# Predicted Interface Mutations in a Nanobody Against a DUF2188 Domain-Containing Protein

The binding site on this bacterial DUF2188 domain-containing protein is chemically mixed. Trp41, Leu43 and Tyr18 offer greasy and aromatic surface, while Asp12, His13, Ser14 and Lys16 present polar or charged groups close by. Most of the site lies in loops, so a binder needs side chains that fill the hydrophobic parts without leaving charges or polar groups stranded. The binder here is a nanobody, which reaches the target mainly through three loops. All structures and binding effects below are computed, and none has been measured.

Target sequence: MTNSYAPEVQCDHSGKWYGNALRFASESEAQKNVRDLASRWTLVHNTRVVPSEDPPNYRWDDTLGLVRITGGDDKHVAPDHTATL

Starting nanobody sequence: QVQLVESGGGLVQAGGSLRLSCAASGRTFDIIVMGWFRQAQGKEREFVATISWSDGTTYYTNSVKGRFTISRDDATNTVYLQMNSLKPEDTAIYYCAAIALRRDSYGRPREPEEYWGQGTQVTVSS

Here is the predicted structure of the unmutated complex.
Amino acid sequence: MTNSYAPEVQCDHSGKWYGNALRFASESEAQKNVRDLASRWTLVHNTRVVPSEDPPNYRWDDTLGLVRITGGDDKHVAPDHTATL
Amino acid sequence: QVQLVESGGGLVQAGGSLRLSCAASGRTFDIIVMGWFRQAQGKEREFVATISWSDGTTYYTNSVKGRFTISRDDATNTVYLQMNSLKPEDTAIYYCAAIALRRDSYGRPREPEEYWGQGTQVTVSS
């Protein structure tokens, strides 16, 4: 079941995707977040957004950027083979 | 906070060699990727090379392939750039860059960040 959307990037040409703890309620918000990140981080060469079962913890405000949602906590993302925070 | 410190720049004649080093230091962090960018006077900063900390994959801009070699030392969190057959057009400030994960008080990875060094000047005379 999809509860949120997570931004991911490629930055080392290994083919691996790297994520973080951010979980957005909508795909559009996650896309805005990851595109903003890619505009500021020179090492990023690809971006994507993937569905997640984690609950959302942030939203994207067009003026303020990243805003913690009420009751949202950073999720401790379990290690996997393709994404590590 | 992670700090990146470059060294090894200088003045060299065309055809010569230099070896740049960049050491990452700080509290509790894991490197994802390190690399080199350069900026010649009046030009935009350009990518030179990266090396993955996950599997050692290297990637180079076309103009340096065969002349430059990037390598790493995992024990010291250090990246190197061996620059051979230097040309005047390689003259630039060379910057080290990295993406690294910091860890919280429980050792869990937090927010990855992109870090930059102060730069080191490489000047290749004809």

Residues are numbered sequentially along each chain. Each mutant is built on the current lead, which at the outset is the starting nanobody.

## His13 and Trp41: the second loop and the end of the third

The first mutant combines Tyr59Asp and Pro112Trp. In the starting design, Tyr59 in the second loop rests against the target's His13, and Pro112, late in the third loop, sits against the target's Trp41. The double mutant is thought to leave this binder far less able to bind the target, and the lead is unchanged. The model gives no reliable placement for either new side chain, so contacts cannot explain the drop. One possibility is that Trp is too large for the space Pro112 occupied.

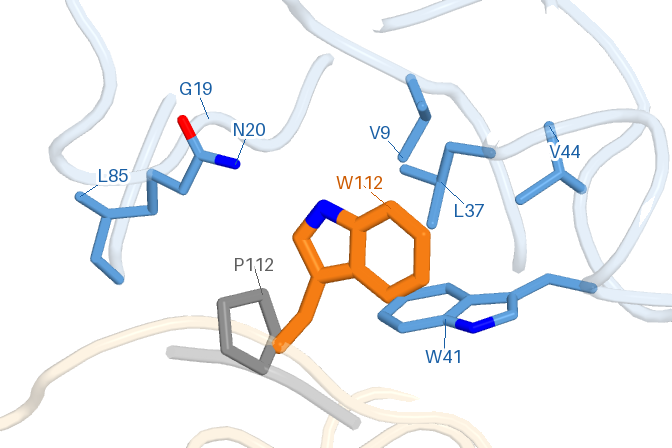
Pro112Trp laid onto the earlier design's pose, with the old side chain in gray, the new one in orange and target residues including Trp41, Val9 and Asn20 in blue. These views use one predicted model apiece and draw its polar contacts as dashes; the text counts only contacts that most of the models share.

The second mutant changes the same positions, to Tyr59Leu and Pro112Leu. By prediction, the pair leaves the nanobody a stronger binder, and it becomes the current lead. Leu59 still touches the target's His13, while Leu112 now meets the target's Tyr18 as the whole pose shifts. Ser54 exchanges a hydrogen bond with the target's Tyr18 for one with its Asp12, and Thr57 moves from the target's Ser14 to His13. A flexible hydrophobic side chain at 112 probably suits the aromatic face of Tyr18, though the two mutations are not separated.

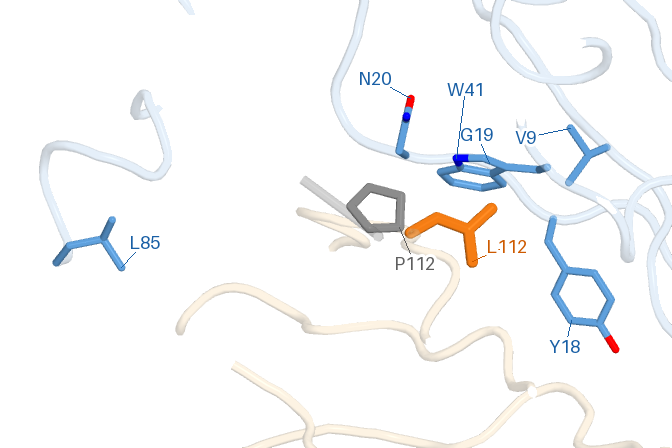
Pro112Leu, with target residues including Tyr18, Trp41 and Val9.

## Along the third loop and the base of the second

Asp104Tyr and Leu112Asp both fall in the third loop. Asp104 makes only slight contact with the target's His81, and Leu112 lies against the target's Tyr18. Honestly, the double mutant looks like a large step backward in the predictions, and the lead stands. No dependable pose emerges. Leu112Asp probably contributes by putting a negative charge where a hydrophobic side chain had met an aromatic ring.

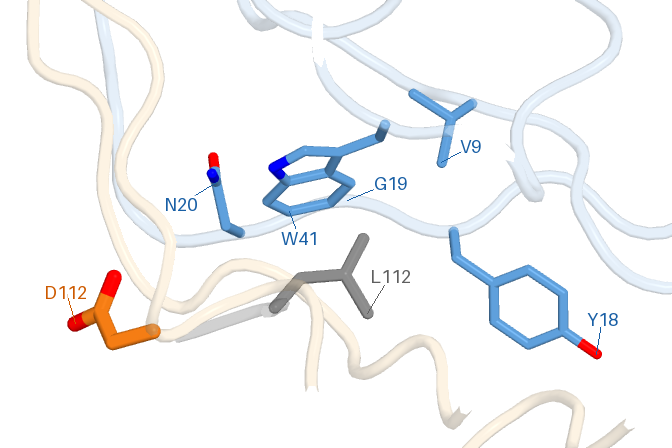
Leu112Asp laid onto the earlier design's pose, with target residues including Tyr18, Trp41 and Asn20.

The next mutant carries Thr50Tyr, Leu101Asp and Arg108Ile. Thr50, at the start of the second loop, grazes the target's His13 and Leu43; Leu101 grazes the target's Gly19; Arg108 has no lasting partner on the target. Predicted binding to the target after these three mutations: sharply reduced, tentatively. The lead is kept. The new side chains cannot be placed with confidence, but a bulky Tyr at 50 may crowd a position where Thr fits lightly.

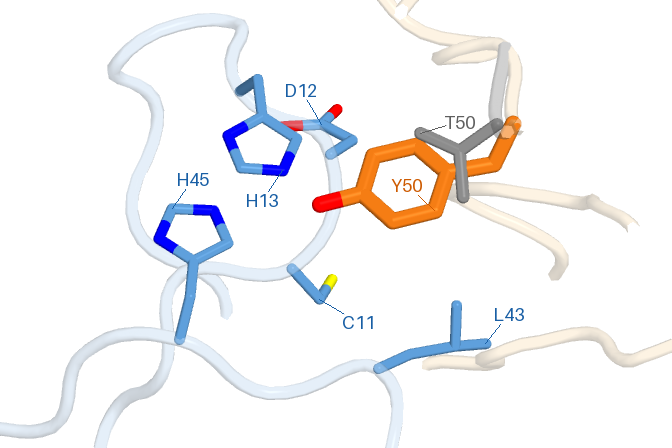
Thr50Tyr laid onto the earlier design's pose, with target residues including His13, Leu43 and Asp12.

Thr50Ile, Arg108Tyr and Leu112Met revisit three of these positions, starting from the same contacts. The triple mutant is thought to leave this binder far less able to bind the target, so the lead does not change. Here a pose is available, though shifted. Ile50 reaches the target's Trp41 and Leu43, Tyr108 finds no lasting partner, and Met112 touches the target's Val9 and Tyr18 while pairing backbone to backbone with its Gly19. These contacts look richer, not poorer, so they do not explain the loss.

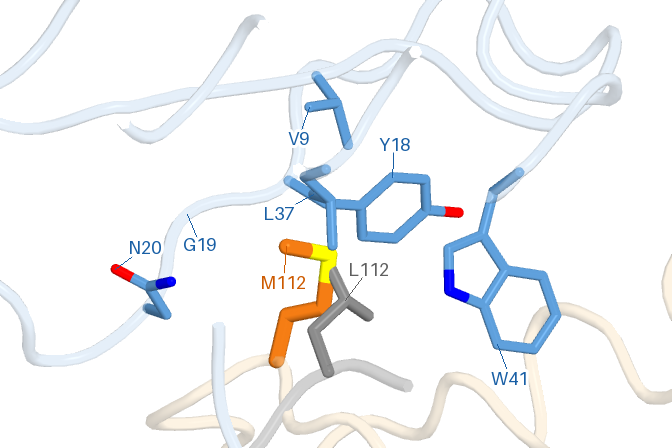
Leu112Met, with target residues including Val9, Tyr18 and Gly19.

## The polar edge: Ser14, Lys16 and Tyr18

Asp55Asn, Ala98Pro and Glu113Trp come together in one mutant. Asp55, in the second loop, sits against the target's Ser14. In the third loop, Ala98 lightly meets the target's Leu43 and Glu113 its Trp41. The mutations are predicted to leave the nanobody a much weaker binder, and the lead is retained. The modelled interface is too uncertain to read. Proline's rigidity at 98 may disturb the loop, but nothing here isolates it.

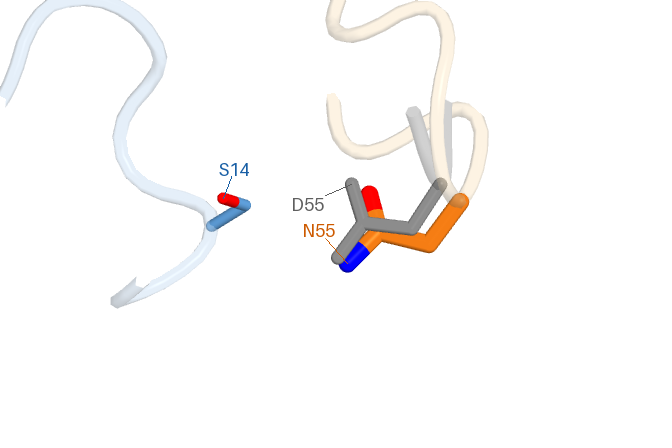
Asp55Asn laid onto the earlier design's pose, with the target's Ser14.

Ile32Leu and Ser54Asn alter the first and second loops. Ile32 lies on the target's Tyr18, while Ser54 hydrogen-bonds to the target's Asp12 and touches its Lys16. Honestly, this mutant looks like a large step backward by prediction, and the lead remains. Its pose is unresolved. Both changes are conservative, which suggests a close fit here, but the contacts cannot show which one matters.

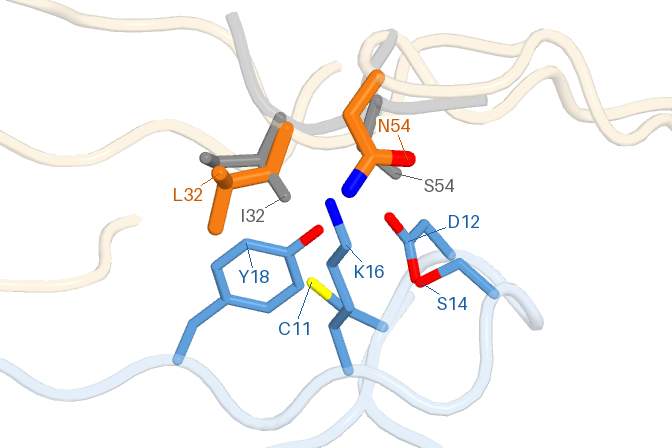
Ser54Asn and Ile32Leu laid onto the earlier design's pose, with target residues including Asp12, Lys16 and Tyr18.

## Ala21 and His81: the far side of the third loop

Thr57Ser, Arg110Leu and Glu113Ser are made together. Thr57 touches the target's His13; Arg110 pairs through its backbone with the backbone of the target's Ala21 and lays its side chain on His81; Glu113 is at the margin of Trp41. Predicted binding to the target after these mutations: improved, tentatively. This mutant becomes the current lead. Leu110 keeps the backbone pairing but gives up His81, Ser57 and Ser113 make only light contacts, and Ile32 gains the target's Cys11. The arginine side chain appears dispensable, since the link to Ala21 does not depend on it.

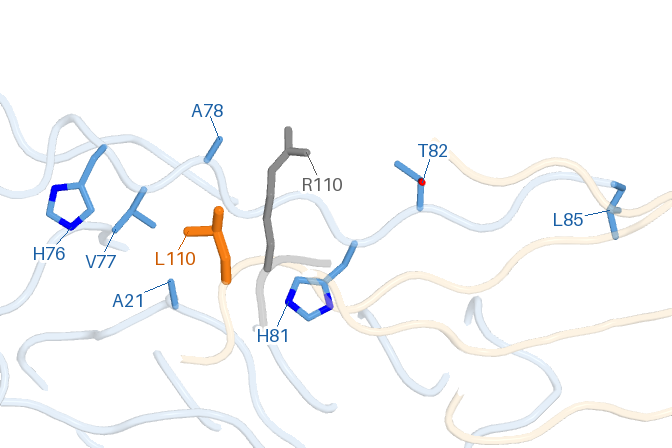
Arg110Leu, with target residues including Ala21, His81 and His76.

Arg108His and Leu112Ser are tested on this new lead. Arg108 skims the target's His76, while Leu112 covers Tyr18 and Trp41 and hydrogen-bonds through its backbone to His81. The pair is thought to leave this binder far less able to bind the target, and the lead holds. No trustworthy pose results. Ser112 is small and polar, so it probably cannot replace leucine's hydrophobic cover over two aromatic residues.

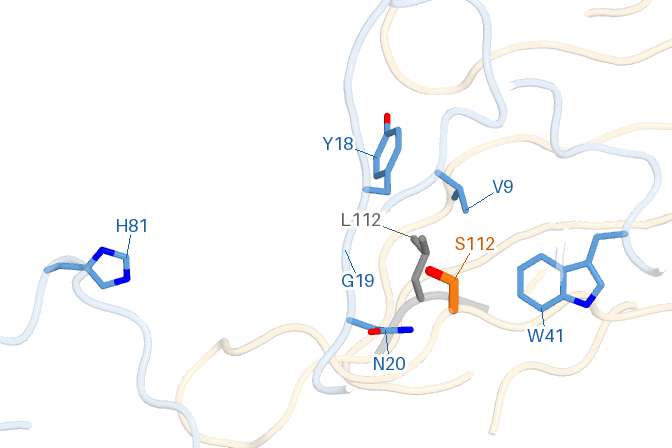
Leu112Ser, with target residues including Tyr18, Trp41 and His81.

## Leu43 and its surroundings

Val33Thr, in the first loop, is paired with Ala97Leu, at the start of the third. Val33 touches the target's Cys11 and Asp12, and Ala97 just meets its Leu43. By prediction, these mutations leave the nanobody a weaker binder, and the lead is not replaced. Thr33 keeps Asp12 but loses Cys11. Leu97 meets Leu43 more fully, yet the binder's Phe37 and Glu114 both lose that residue, with Glu114 gaining Thr42. The larger Leu97 may be crowding its neighbors.

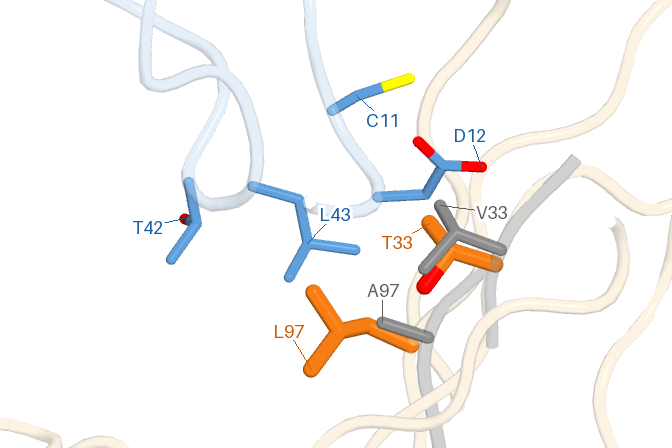
Val33Thr and Ala97Leu, with the target's Cys11, Asp12, Thr42 and Leu43.

Thr50His, Ser54Asn and Pro109Arg span two loops. Thr50 grazes the target's His13 and Leu43, Ser54 touches Lys16, and Pro109 brushes Gly19, Asn20 and Ala21. Honestly, the triple mutant looks like a large step backward in the predictions; the lead stays in place. The model settles on no pose, and the contacts give no explanation. Added bulk at all three positions is a plausible common problem.

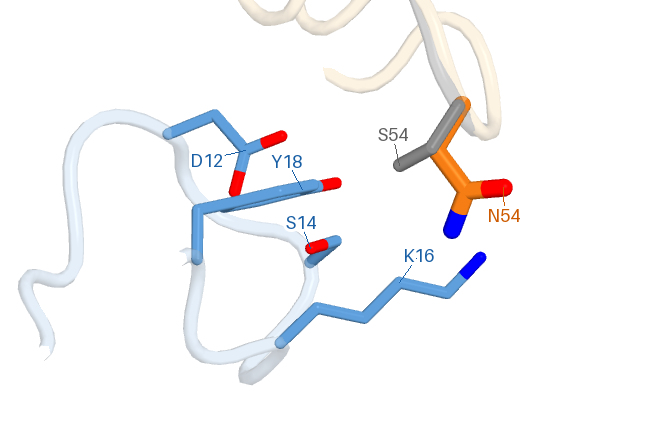
Ser54Asn laid onto the earlier design's pose, with the target's Asp12, Ser14, Lys16 and Tyr18.

Pro109Ile, Leu112Tyr and Glu114Val all lie in the third loop. Pro109 and Leu112 start from the contacts already described, while Glu114 rests on the target's Trp41 and Leu43 and uses its side chain to hydrogen-bond to the backbone of Thr42 and Leu43. Predicted binding to the target after these mutations: sharply reduced, tentatively. The lead is unaltered. The pose is unclear, but valine's side chain cannot form the hydrogen bonds that Glu114 makes, which probably contributes.

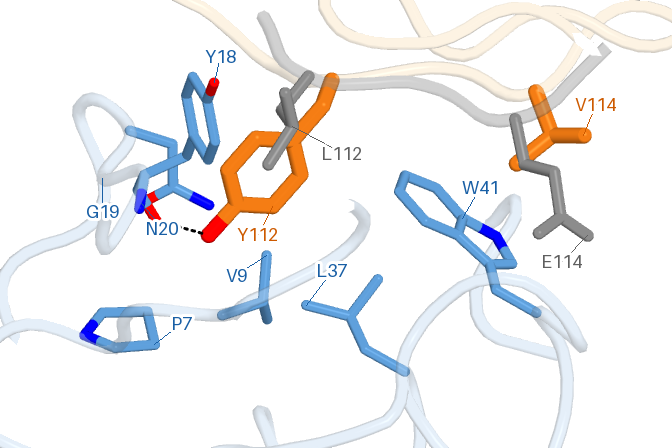
Leu112Tyr and Glu114Val, with target residues including Tyr18, Trp41 and Val9.

Ala97Pro and Glu114Asp return to the two ends of this loop, from the same starting contacts. The double mutant is thought to leave this binder far less able to bind the target, and the lead persists. Pro97 sits more firmly on the target's Leu43. Asp114 keeps Trp41, now with a hydrogen bond, but loses Leu43 and the bonds to the backbone of Thr42 and Leu43; the binder's Trp116 also loses Thr42. Aspartate has the same charge but is shorter, so reach may be part of the trouble.

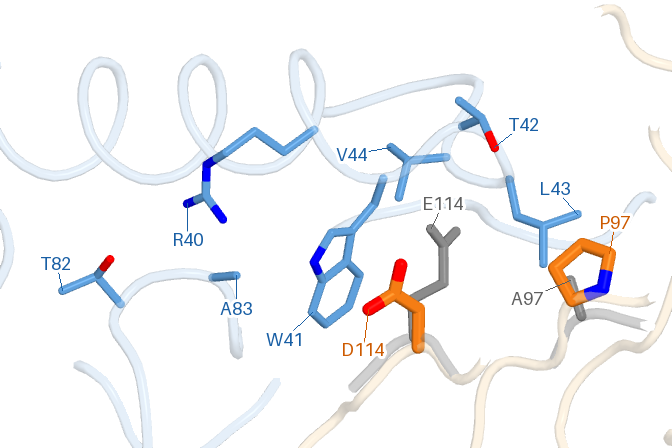
Glu114Asp and Ala97Pro, with target residues including Trp41, Thr42 and Leu43.

## Small side chains beside Ala21 and Trp41

Leu110Ala and Ser113Gly trim two third-loop residues. Leu110 pairs through its backbone with the target's Ala21; Ser113 lightly meets Trp41, Asp80 and Thr82. Together they are predicted to leave the nanobody a stronger binder, and this mutant becomes the current lead. Ala110 keeps the backbone pairing, and Gly113 retains a faint touch on Trp41. Elsewhere, Ser54 gains a hydrogen bond to the target's Ser14 and Glu114 adds contact with Thr42. Less bulk may let the loop settle more easily.

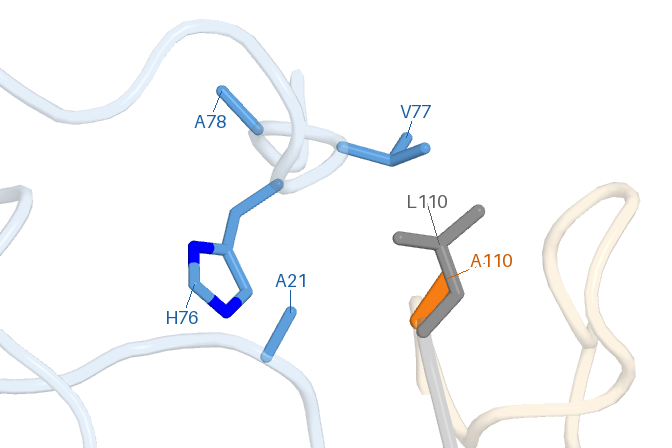
Leu110Ala, with the target's Ala21, His76, Val77 and Ala78.

Leu59Tyr and Gly113Glu restore the starting residues at both positions. Leu59 touches the target's His13, and Gly113 only skirts Trp41. Honestly, the mutant looks like a large step backward by prediction, and the lead endures. Tyr59 still meets His13, and Glu113 now meets His81. Ser54 swaps its bond to Ser14 for one to Tyr18, while Ile32 loses Cys11 and Asp55 loses Ser14. The bulk and charge of Glu113 may be unwelcome, though Leu59Tyr could share the blame.

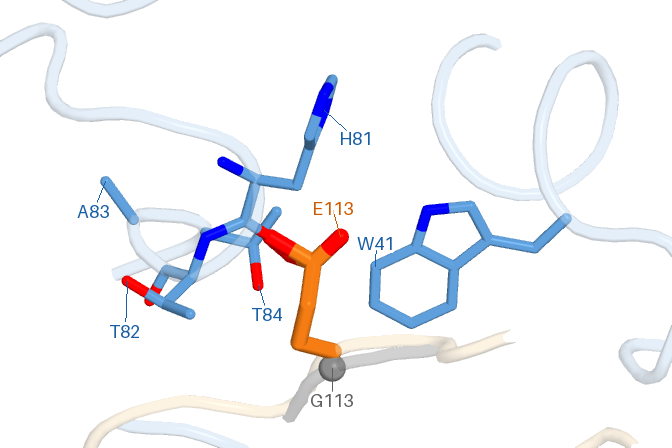
Gly113Glu, with target residues including His81, Trp41 and Thr82.

Ser57His and Pro109His place a histidine in each of two loops. Ser57 lightly touches the target's His13 and Ser14, and Pro109 brushes Gly19, Asn20 and Ala21. Predicted binding to the target after these mutations: reduced, tentatively. The lead carries on. His57 shifts to slight contact with Asp12 and His13, and His109 retains only Ala21. Ile32 and Ser54 both gain Asp12, but Ser54 loses its bond to Ser14. The larger histidines probably fit less neatly than the compact residues they replace.

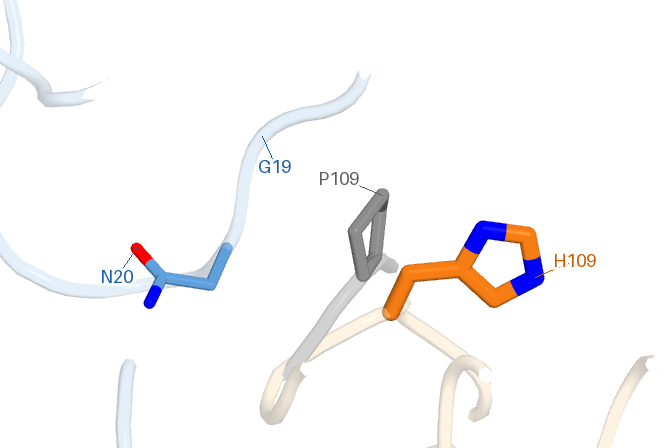
Pro109His, with the target's Gly19 and Asn20.

Pro109Ser and Gly113Ala are both small changes in the third loop. Pro109 again brushes Gly19, Asn20 and Ala21, and Gly113 skirts Trp41. The pair is thought to leave this binder far less able to bind the target, so the lead is unchanged. The model finds no firm pose, and the contacts do not account for so large a drop. Losing proline's rigidity may loosen the loop.

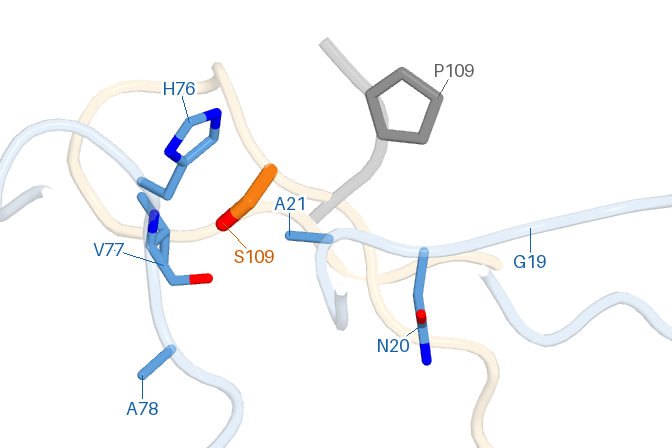
Pro109Ser laid onto the earlier design's pose, with target residues including Gly19, Asn20 and Ala21.

## The best design and what the target wants

The best design overall is the Leu110Ala and Ser113Gly mutant, which also carries Tyr59Leu, Pro112Leu and Thr57Ser. It is predicted to bind far better than the starting nanobody.

Best nanobody sequence: QVQLVESGGGLVQAGGSLRLSCAASGRTFDIIVMGWFRQAQGKEREFVATISWSDGSTLYTNSVKGRFTISRDDATNTVYLQMNSLKPEDTAIYYCAAIALRRDSYGRPAELGEYWGQGTQVTVSS

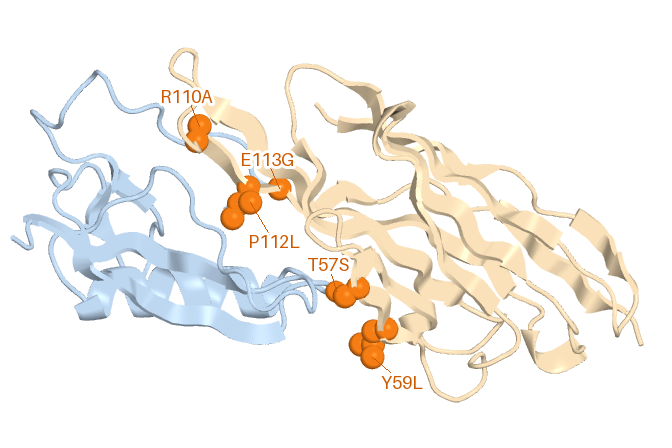
The whole final complex, with the target in pale blue, the binder in pale orange and the side chains that differ from the start as orange spheres.

The predictions favor a hydrophobic core in the binder. Ile99 covers the target's Cys11, Trp41 and Leu43, Phe37 supports it at Thr42 and Leu43, and Ile32 and Val33 cover the stretch from Cys11 to Asp12, with Ile32 also on Tyr18. At 112, leucine is the favored side chain over Tyr18 and Trp41; tryptophan, aspartate, methionine, serine and tyrosine all accompany large predicted losses, always alongside other mutations.

Polar contacts need the right length as well as the right chemistry. Glu114 is best kept, since both valine and the shorter aspartate appear in much weaker predicted mutants. Ser52 and Ser54 serve the polar edge near Asp12 and Ser14, and asparagine at 54 fares badly in both of its combinations.

At 110, the backbone link to the target's Ala21 matters more than a long side chain, and alanine suffices. Glycine is favored at 113, where glutamate and tryptophan look unwelcome; even alanine appears in a losing pair, so smallness alone is no guarantee. Pro109 is best left alone, as all four replacements coincide with losses, and so is Thr50, where tyrosine, isoleucine and histidine do too. Because every mutant combines changes, these are leanings rather than isolated effects. They favor filling the greasy center, keeping the precise polar contacts, and avoiding added bulk or charge where the binder only grazes the target.